# Nanobody mutations at the surface of a Pseudoalteromonas alanine acetyltransferase

A cysteine sits on a helix of this target, the alanine acetyltransferase from Pseudoalteromonas, with two methionines and an isoleucine close by. The starting nanobody covered that greasy patch and extended CDR3 across the neighbouring strands and loops.

Target sequence: MEFATERLVIRPIRHRDSNQLLHLLNLPQVKAYNDYGDSLTDIDLKCMIQMDIERFYERVGGRFCLVCKQSNLIIGCIGFYREDGDIDGIYLGYELAPEHWGNGIMYEALNHLLKQKKQLPFSGTTVLARVSPENQRSLRLLVRLGFGYVSEGLYRLVL

Starting nanobody: EVQLVESGGRLVRTGGSLRLSCAASGFTISTYFMGWFRQAPGKEREVVAAITPGLGVTWHADFVKGRFTISRDNAKNTVYLQMNSLKPEDTAVYYCAALWLRGAGSDFEKKEYWGQGTQVTVSS

Modelled complex:
């Protein structure tokens, strides 16, 4: 399952991606905006990637890598995660390397990916996003994508 | 309260066999990434073997290739490490760990639990 946009290849994560993803997630700017705590380790990535692969298999989400066509490097990811007991809603998370911020990359990726509906690795029609009210960049992105306010820190898109 | 309790570590001769057990309480092991780690004196902790949540796909480090086997018994909520053809370099404290990671960006969560360890000593 692979998608292409103007600037990106969007594909499921695989174990080969571990080193590039580890580097990306441990960048100080990425850690500061995400609640990763201490630096992630090789073992953390092995666990994360394996759990994402199994989520794809079970059709309860998973993680896509954003590969820049120009550099052939992973520059971000998009994840979908089902919470226990939820049969329709799925949670969205994403991150992008800081050097690619402000260029519409995440909008390009999410807009394309969310339009793929039937090819997405989960059932149901409701996508949820948790976002801090202070994170105005993410809020503007979600609104642009058509997400609507549900409650403090929670936005929703019906596919 | 989450607990992981390792047992089975002892002194064995080179070429011998040993089975380690890790009894878990406070969570269901089939929902976690379960692993065995070891730490020899003066060395950093290293992963030995792991078993995935759900399907239970196993992974083993190259240095234990064909000698060690991780398994689990969901009914007993217990993870095992069968250790065969033991070598003196396998001497270490062996730890059981449970890892669970979800999310990306602001929707990230990590849970990590460790046992107290069990000593394995392999004599010449």
């Amino acid at each position: 399952m692979e998608f292409a946009t103007e600037r990106l290849v969007i594909r499921p994560i695989r174990h080969r991606d571990s080193n590039q993803l580890l580097h990306l997630l441990n960048l100080p700017q990425v850690k500061a905006y995400n609640d990763y705590g201490d630096s992630l380790t090789d073992i953390d990535l092995k666990c994360m990637i394996q759990m994402d692969i199994e989520r794809f298999y079970e059709r309860v989400g998973g993680r896509f890598c954003l590969v820049c066509k120009q550099s052939n490097l992973i520059i971000g990811c998009i994840g979908f995660y089902r919470e226990d007991g939820d049969i329709d809603g799925i949670y969205l998370g994403y991150e992008l390397a800081p050097e690619h911020w402000g260029n519409g990359i995440m909008y390009e990726a999410l807009n394309h990916l969310l339009k793929q509906k039937k090819q997405l690795p989960f059932s149901g029609t409701t996508v949820l996003a948790r976002v801090s009210p202070e994170n105005q960049r993410s809020l503007r992105l979600l609104v642009r994508l058509g997400f609507g306010y549900v409650s403090e820190g929670l936005y929703r898109l019906v596919l | 309260e989450v607990q992981l309790v390792e047992s089975g570590g002892r002194l064995v001769r080179t070429g011998g066999s040993l089975r380690l057990s890790c009894a878990a309480s406070g969570f269901t092991i089939s929902t976690y990434f379960m692993g065995w780690f070891r730490q020899a004196p003066g060395k950093e902790r290293e992963v030995v073997a792991a078993i995935t949540p759900g399907l239970g796909v196993t992974w083993h480090a190259d240095f234990v290739k064909g000698r060690f086997t991780i398994s689990r018994d969901n009914a007993k909520n217990t993870v095992y490490l069968q250790m065969n053809s033991l070598k003196p370099e396998d001497t270490a404290v062996y730890y059981c760990a449970a890892l669970w990671l979800r999310g990306a960006g602001s929707d990230f969560e990590k849970k990590e639990y460790w046992g107290q360890g069990t000593q394995v000593t392999v004599s010449s």

Every structure here, and every gain, loss or tie in binding, was computed rather than measured. Numbering is sequential along each chain, with no antibody scheme. Each design was built on the running best, and its mutations were carried forward only where stated.

## CDR3 against the strands and loops

The first design combined R102Y and G103V. Binder R102 lay against target Y81 and formed a salt bridge with E83, while the G103 backbone hydrogen-bonded to target R63 and Y81. From what the model said, the pair likely diminished binding. No reliable pose emerged, so the lost charge pair and crowding by valine were both only possible causes.

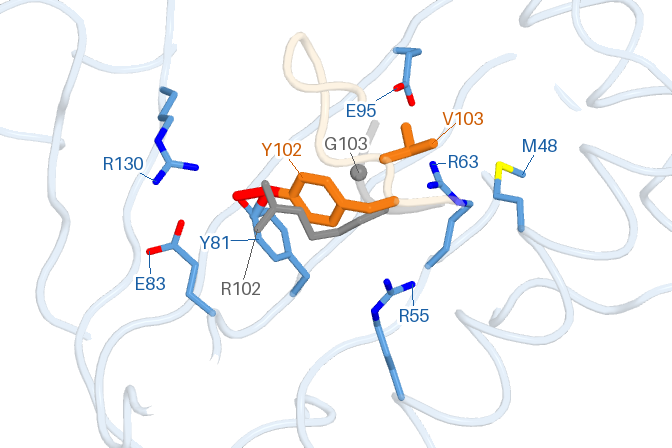
R102Y and G103V, with old side chains in gray, new ones in orange, and target residues including R63, Y81 and E83 in blue. These views use one predicted model apiece and draw its polar contacts as dashes; only those that persist from model to model count as bonds in the text.

G103A and A104G moved a methyl group one step along the loop. Binder G103 made those same backbone bonds, and A104 rested on target G93. Versus the running best, this variant was probably the weaker binder. The model could not place it with confidence. The methyl may have been unwelcome at 103, missed at 104, or both.

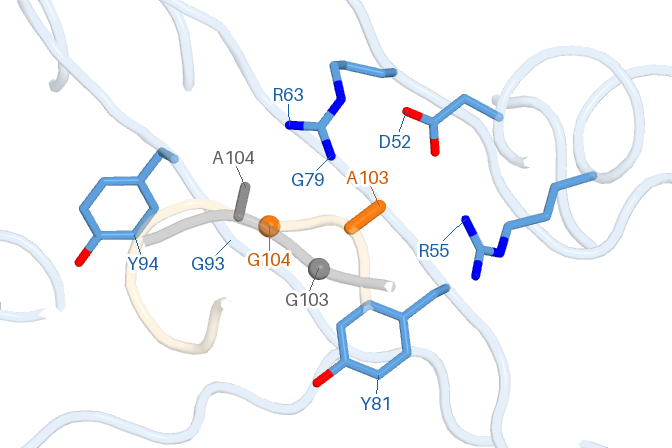
G103A and A104G near target R63, Y81, G93 and Y94.

F108H changed a binder ring that leaned on target Y36. The predicted bond with the target was far weaker than in the running best. There was no trustworthy structure to inspect, but the polar imidazole may have been poorly accommodated there.

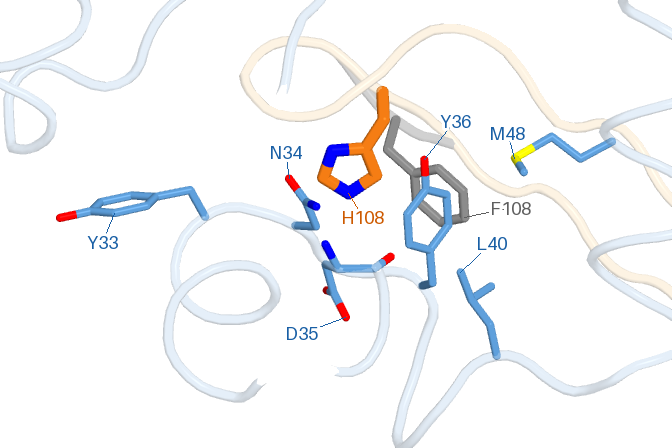
F108H beside target N34, D35 and Y36.

F108A removed that same ring from beside target Y36. Computed binding was about flat, and the running best kept F108. Alanine touched target N34 and Y36, while binder L101 and G103 gained contacts with Y36, and binder S106 gained a backbone hydrogen bond to target Y33. The loop apparently compensated, so losing phenylalanine could not by itself explain the histidine result.

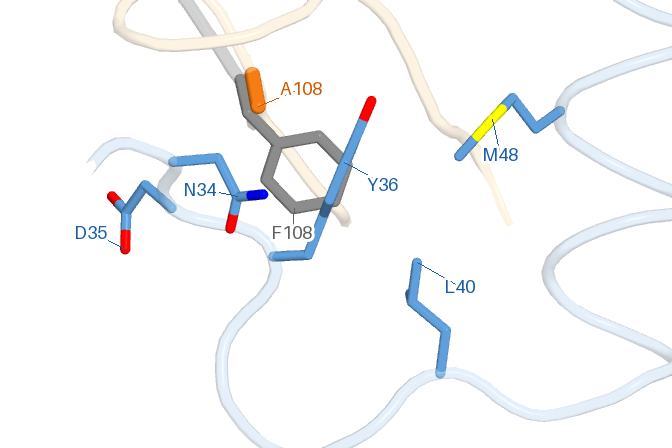
F108A beside target N34, Y36 and L40.

## Contacts along the target helix

P53S and K110D came together. Binder P53 in CDR2 sat against target M51, and K110 in CDR3 formed a salt bridge with target D44. According to the model, they likely diminished binding greatly, and no dependable pose resulted. Facing D44 with another acid was a plausible cause, though this design did not separate the mutations.

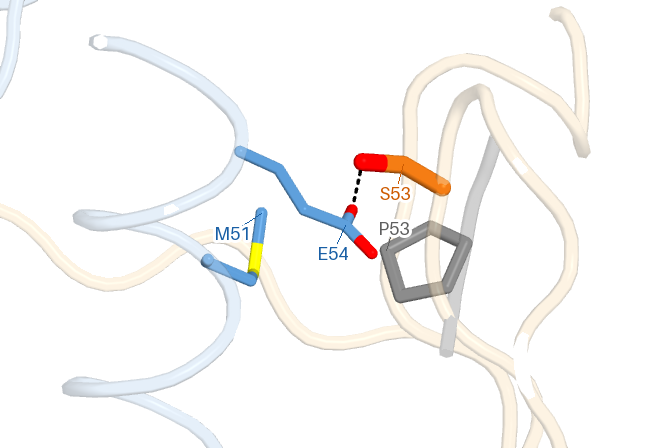
P53S near target M51 and E54.

## The middle of CDR3

S106E replaced a binder serine that hydrogen-bonded to the backbone of target R130. Versus the running best, this variant was predicted to be the stronger binder, and it was carried forward. Glutamate lay against target Y33, V131 and S132, hydrogen-bonding to N135 and to both the side chain and backbone of S132. Its length probably brought the carboxylate to donors that serine could not reach.

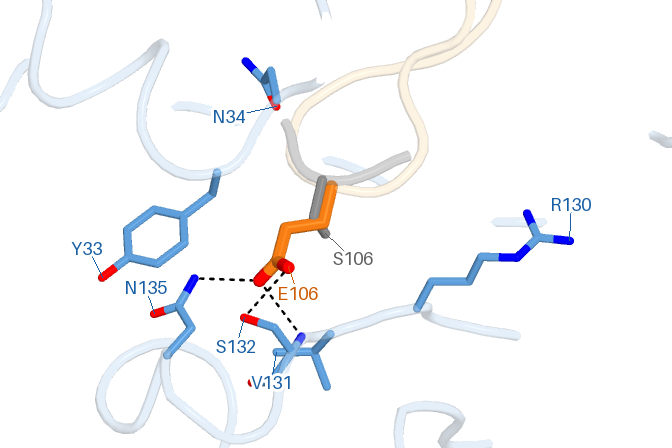
S106E among target Y33, R130, V131, S132 and N135.

G103D added an acid where the binder backbone bonded to target R63. The modelled association was far weaker than in the running best, with no credible pose. A nearby arginine might seem to invite aspartate, but all three designs that replaced this glycine fared worse, suggesting tight space or a backbone shape that needs glycine.

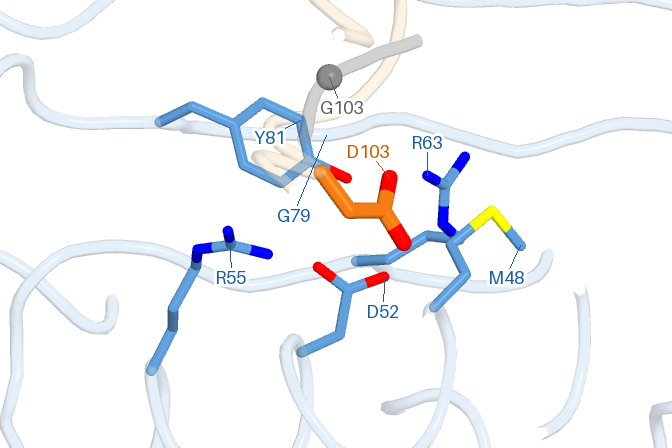
G103D laid onto the earlier design's pose, near target D52, R55, R63 and Y81.

L101I altered a binder leucine that touched target C47 and M48 and made a backbone hydrogen bond to R55. Predicted binding went sharply up, and I101 joined E106 in the running best. Isoleucine kept those contacts and added packing against target D44, as did binder K110. Branching closer to the backbone may have fitted the helix better while keeping the same hydrophobic bulk.

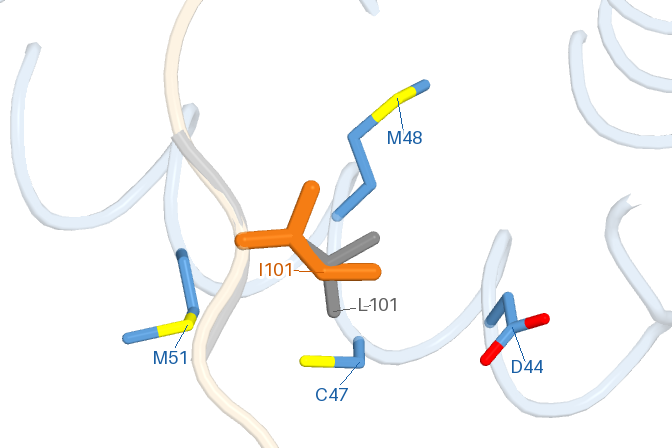
L101I against target D44, C47, M48 and M51.

## CDR1, CDR2 and the target's loops

The next design paired F33Y with P53D. Binder F33 in CDR1 covered target I43, K46 and C47, and P53 met target M51. The model indicated that the pair likely cut binding substantially. The pose shifted: binder Y33 now lay on target C47 and Q50, and D53 only grazed target M51 and E54. Farther away, binder E106 lost its bond to target N135, and binder D107 left target Y91. Either the added hydroxyl or an acid near E54 could have displaced the nanobody.

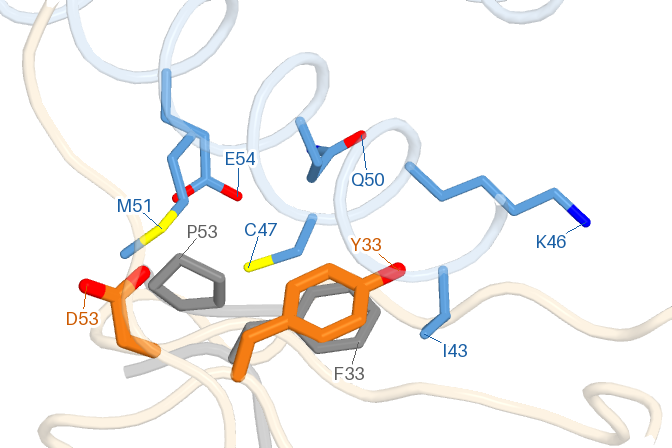
F33Y and P53D along target I43, K46, C47, Q50, M51 and E54.

L55S and E106D shortened two binder side chains. L55 was just brushing target E54, while E106 held its network around target S132 and N135. Against the running best, the variant was expected to be the weaker binder. S55 gained a hydrogen bond to target E54. D106 gained a backbone bond to target N34 but lost the Y33 contact and the bond to the S132 side chain, and binder D107 again left target Y91. Shorter reach at 106 may have mattered, though L55S could have contributed.

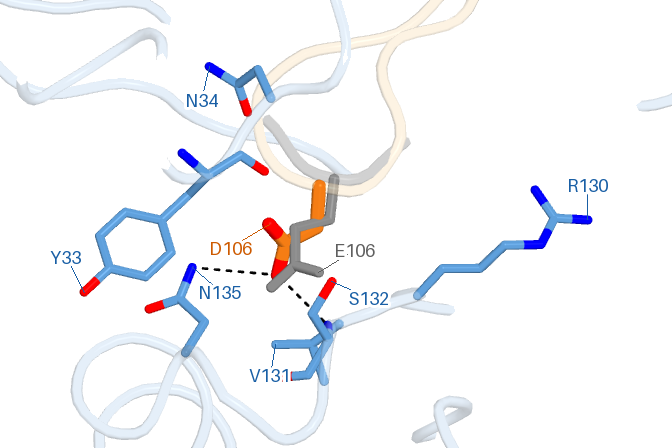
E106D near target Y33, N34, S132 and N135.

## CDR3 between helix and loops

G105K put a long, charged side chain where the binder backbone hydrogen-bonded to target E95. The computed bond with the target was much weaker than in the running best. No convincing pose was found. Lysine might have paired with E95, but perhaps it had no room.

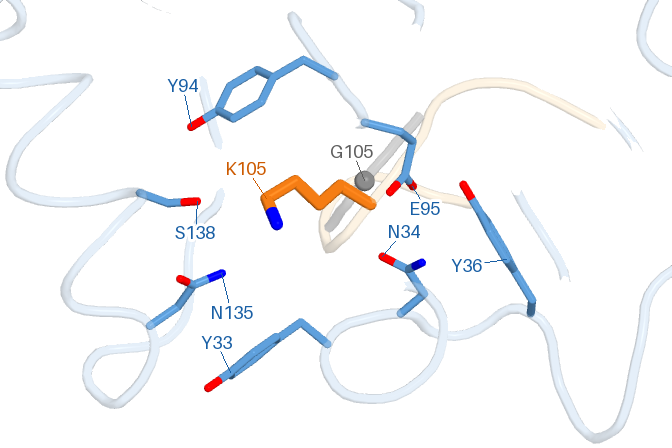
G105K among target Y33, Y36, Y94 and E95.

I101Y and E106L changed both the binder's contact with target D44, C47 and M48 and its hydrogen bonds around target S132. Modelled binding went steeply down versus the running best. Y101 kept the earlier contacts, reached target M51 and hydrogen-bonded to D44. L106 lay on target R130, V131 and S132 without hydrogen bonds, and binder F33 traded target K46 for Q50. Lost polar bonds or tyrosine's bulk may have outweighed the added contacts.

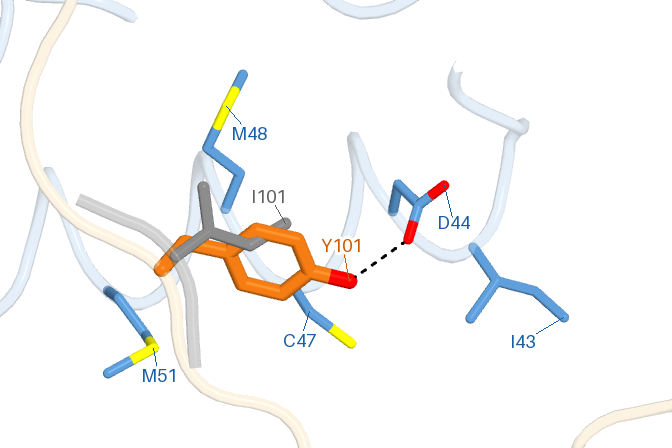
I101Y against target D44, C47, M48 and M51.

L99H and E106Y replaced a binder leucine resting on target C47 and the glutamate bonded to target S132 and N135. By the model's estimate, they likely diminished binding severely. H99 touched target I43 and C47, Y106 lay on target R130, V131 and S132 without hydrogen bonds, and binder D107 lost target Y91. Packing seemingly could not replace the carboxylate, although a polar histidine on the greasy patch may also have hurt.

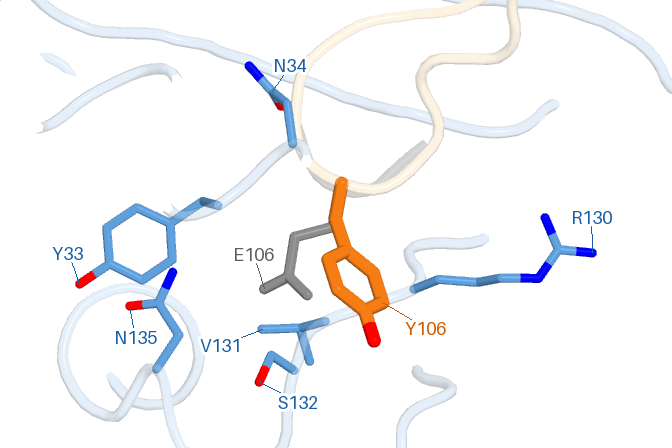
E106Y beside target R130, V131, S132 and N135.

K110H exchanged the binder lysine that packed against target D44 and paired with its charge. Versus the running best, this was predicted to be a far weaker binder. Histidine made only a hydrogen bond to D44. Being shorter and mostly neutral, it was probably a poor substitute in a salt bridge.

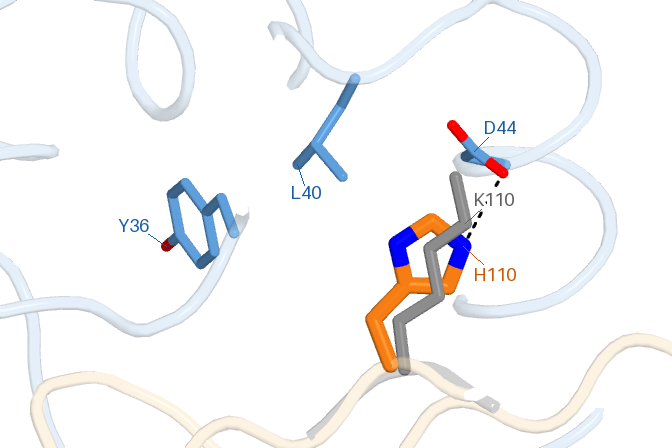
K110H near target Y36, L40 and D44.

I101E placed an acid at the binder position touching target D44, C47 and M48. The predicted interaction was much weaker than in the running best, and its geometry was uncertain. Repulsion from D44 and the cost of burying a charge were both plausible reasons.

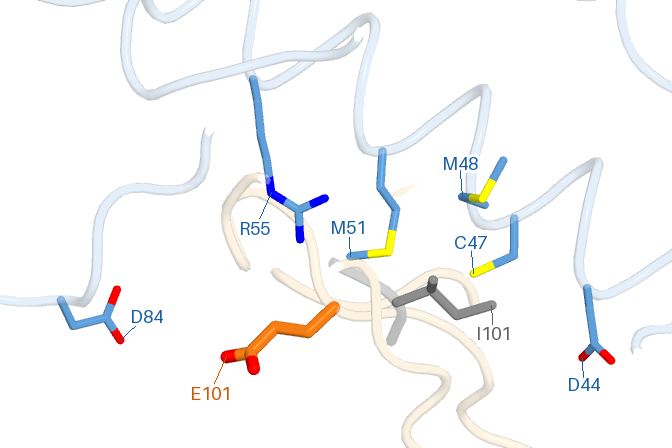
I101E laid onto the earlier design's pose, near target D44, C47, M48 and R55.

## The CDR2 turn

T52S and P53G trimmed binder residues that rested on target Q50 and M51, respectively. Computed binding went up versus the running best, and both were kept. S52 retained Q50 and hydrogen-bonded to target E54, which G53 only skimmed. The backbones of binder G54 and L55 also gained bonds to E54, and L55 settled against it. A more flexible turn may have pointed its amides toward the acid, but neither mutation was tested alone.

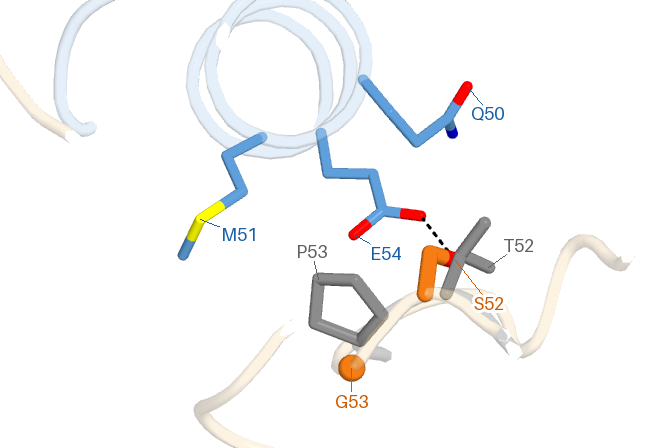
T52S and P53G beside target Q50, M51 and E54.

## The whole interface

The best design overall carried T52S, P53G, L101I and S106E. It was predicted to bind far better than the start, with a confidently modelled interface.

Final nanobody: EVQLVESGGRLVRTGGSLRLSCAASGFTISTYFMGWFRQAPGKEREVVAAISGGLGVTWHADFVKGRFTISRDNAKNTVYLQMNSLKPEDTAVYYCAALWIRGAGEDFEKKEYWGQGTQVTVSS

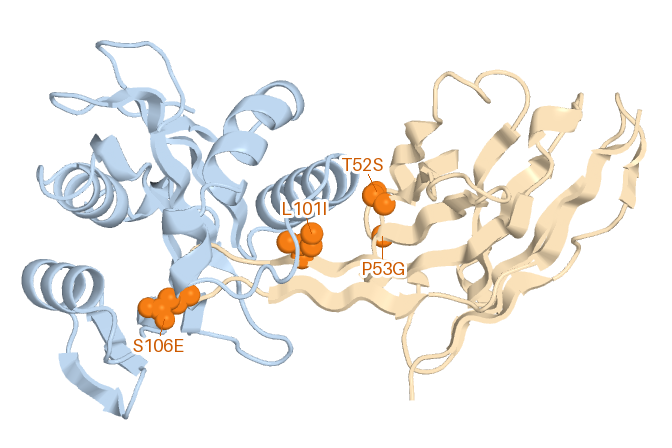
The final complex, with the target in pale blue, the binder in pale orange and side chains that differ from the start as orange spheres.

On the target helix, the predictions favored hydrophobic cover around I43, C47, M48 and M51, supplied by binder F33, F37, V47, L99, W100 and I101, with isoleucine clearly preferred to leucine at 101. They also favored a partner for the acid at either end: binder K110 for target D44, and a CDR2 turn with small residues at 52 and 53 for target E54.

Across the strands and loops, they favored glycine at binder 103 and 105, whose backbones bonded to target R63 and E95, and glutamate at 106 to reach target S132 and N135. Binder R102 and D107 formed salt bridges with target E83 and R130, though neither was tested alone. Binder position 108 accepted phenylalanine or alanine.

The binder changes to avoid, on these predictions, were aspartate at 103, lysine at 105, glutamate at 101 and histidine at 108 or 110. Shorter or uncharged replacements for E106 also looked unfavorable, although apart from the original serine, that evidence came from paired mutations.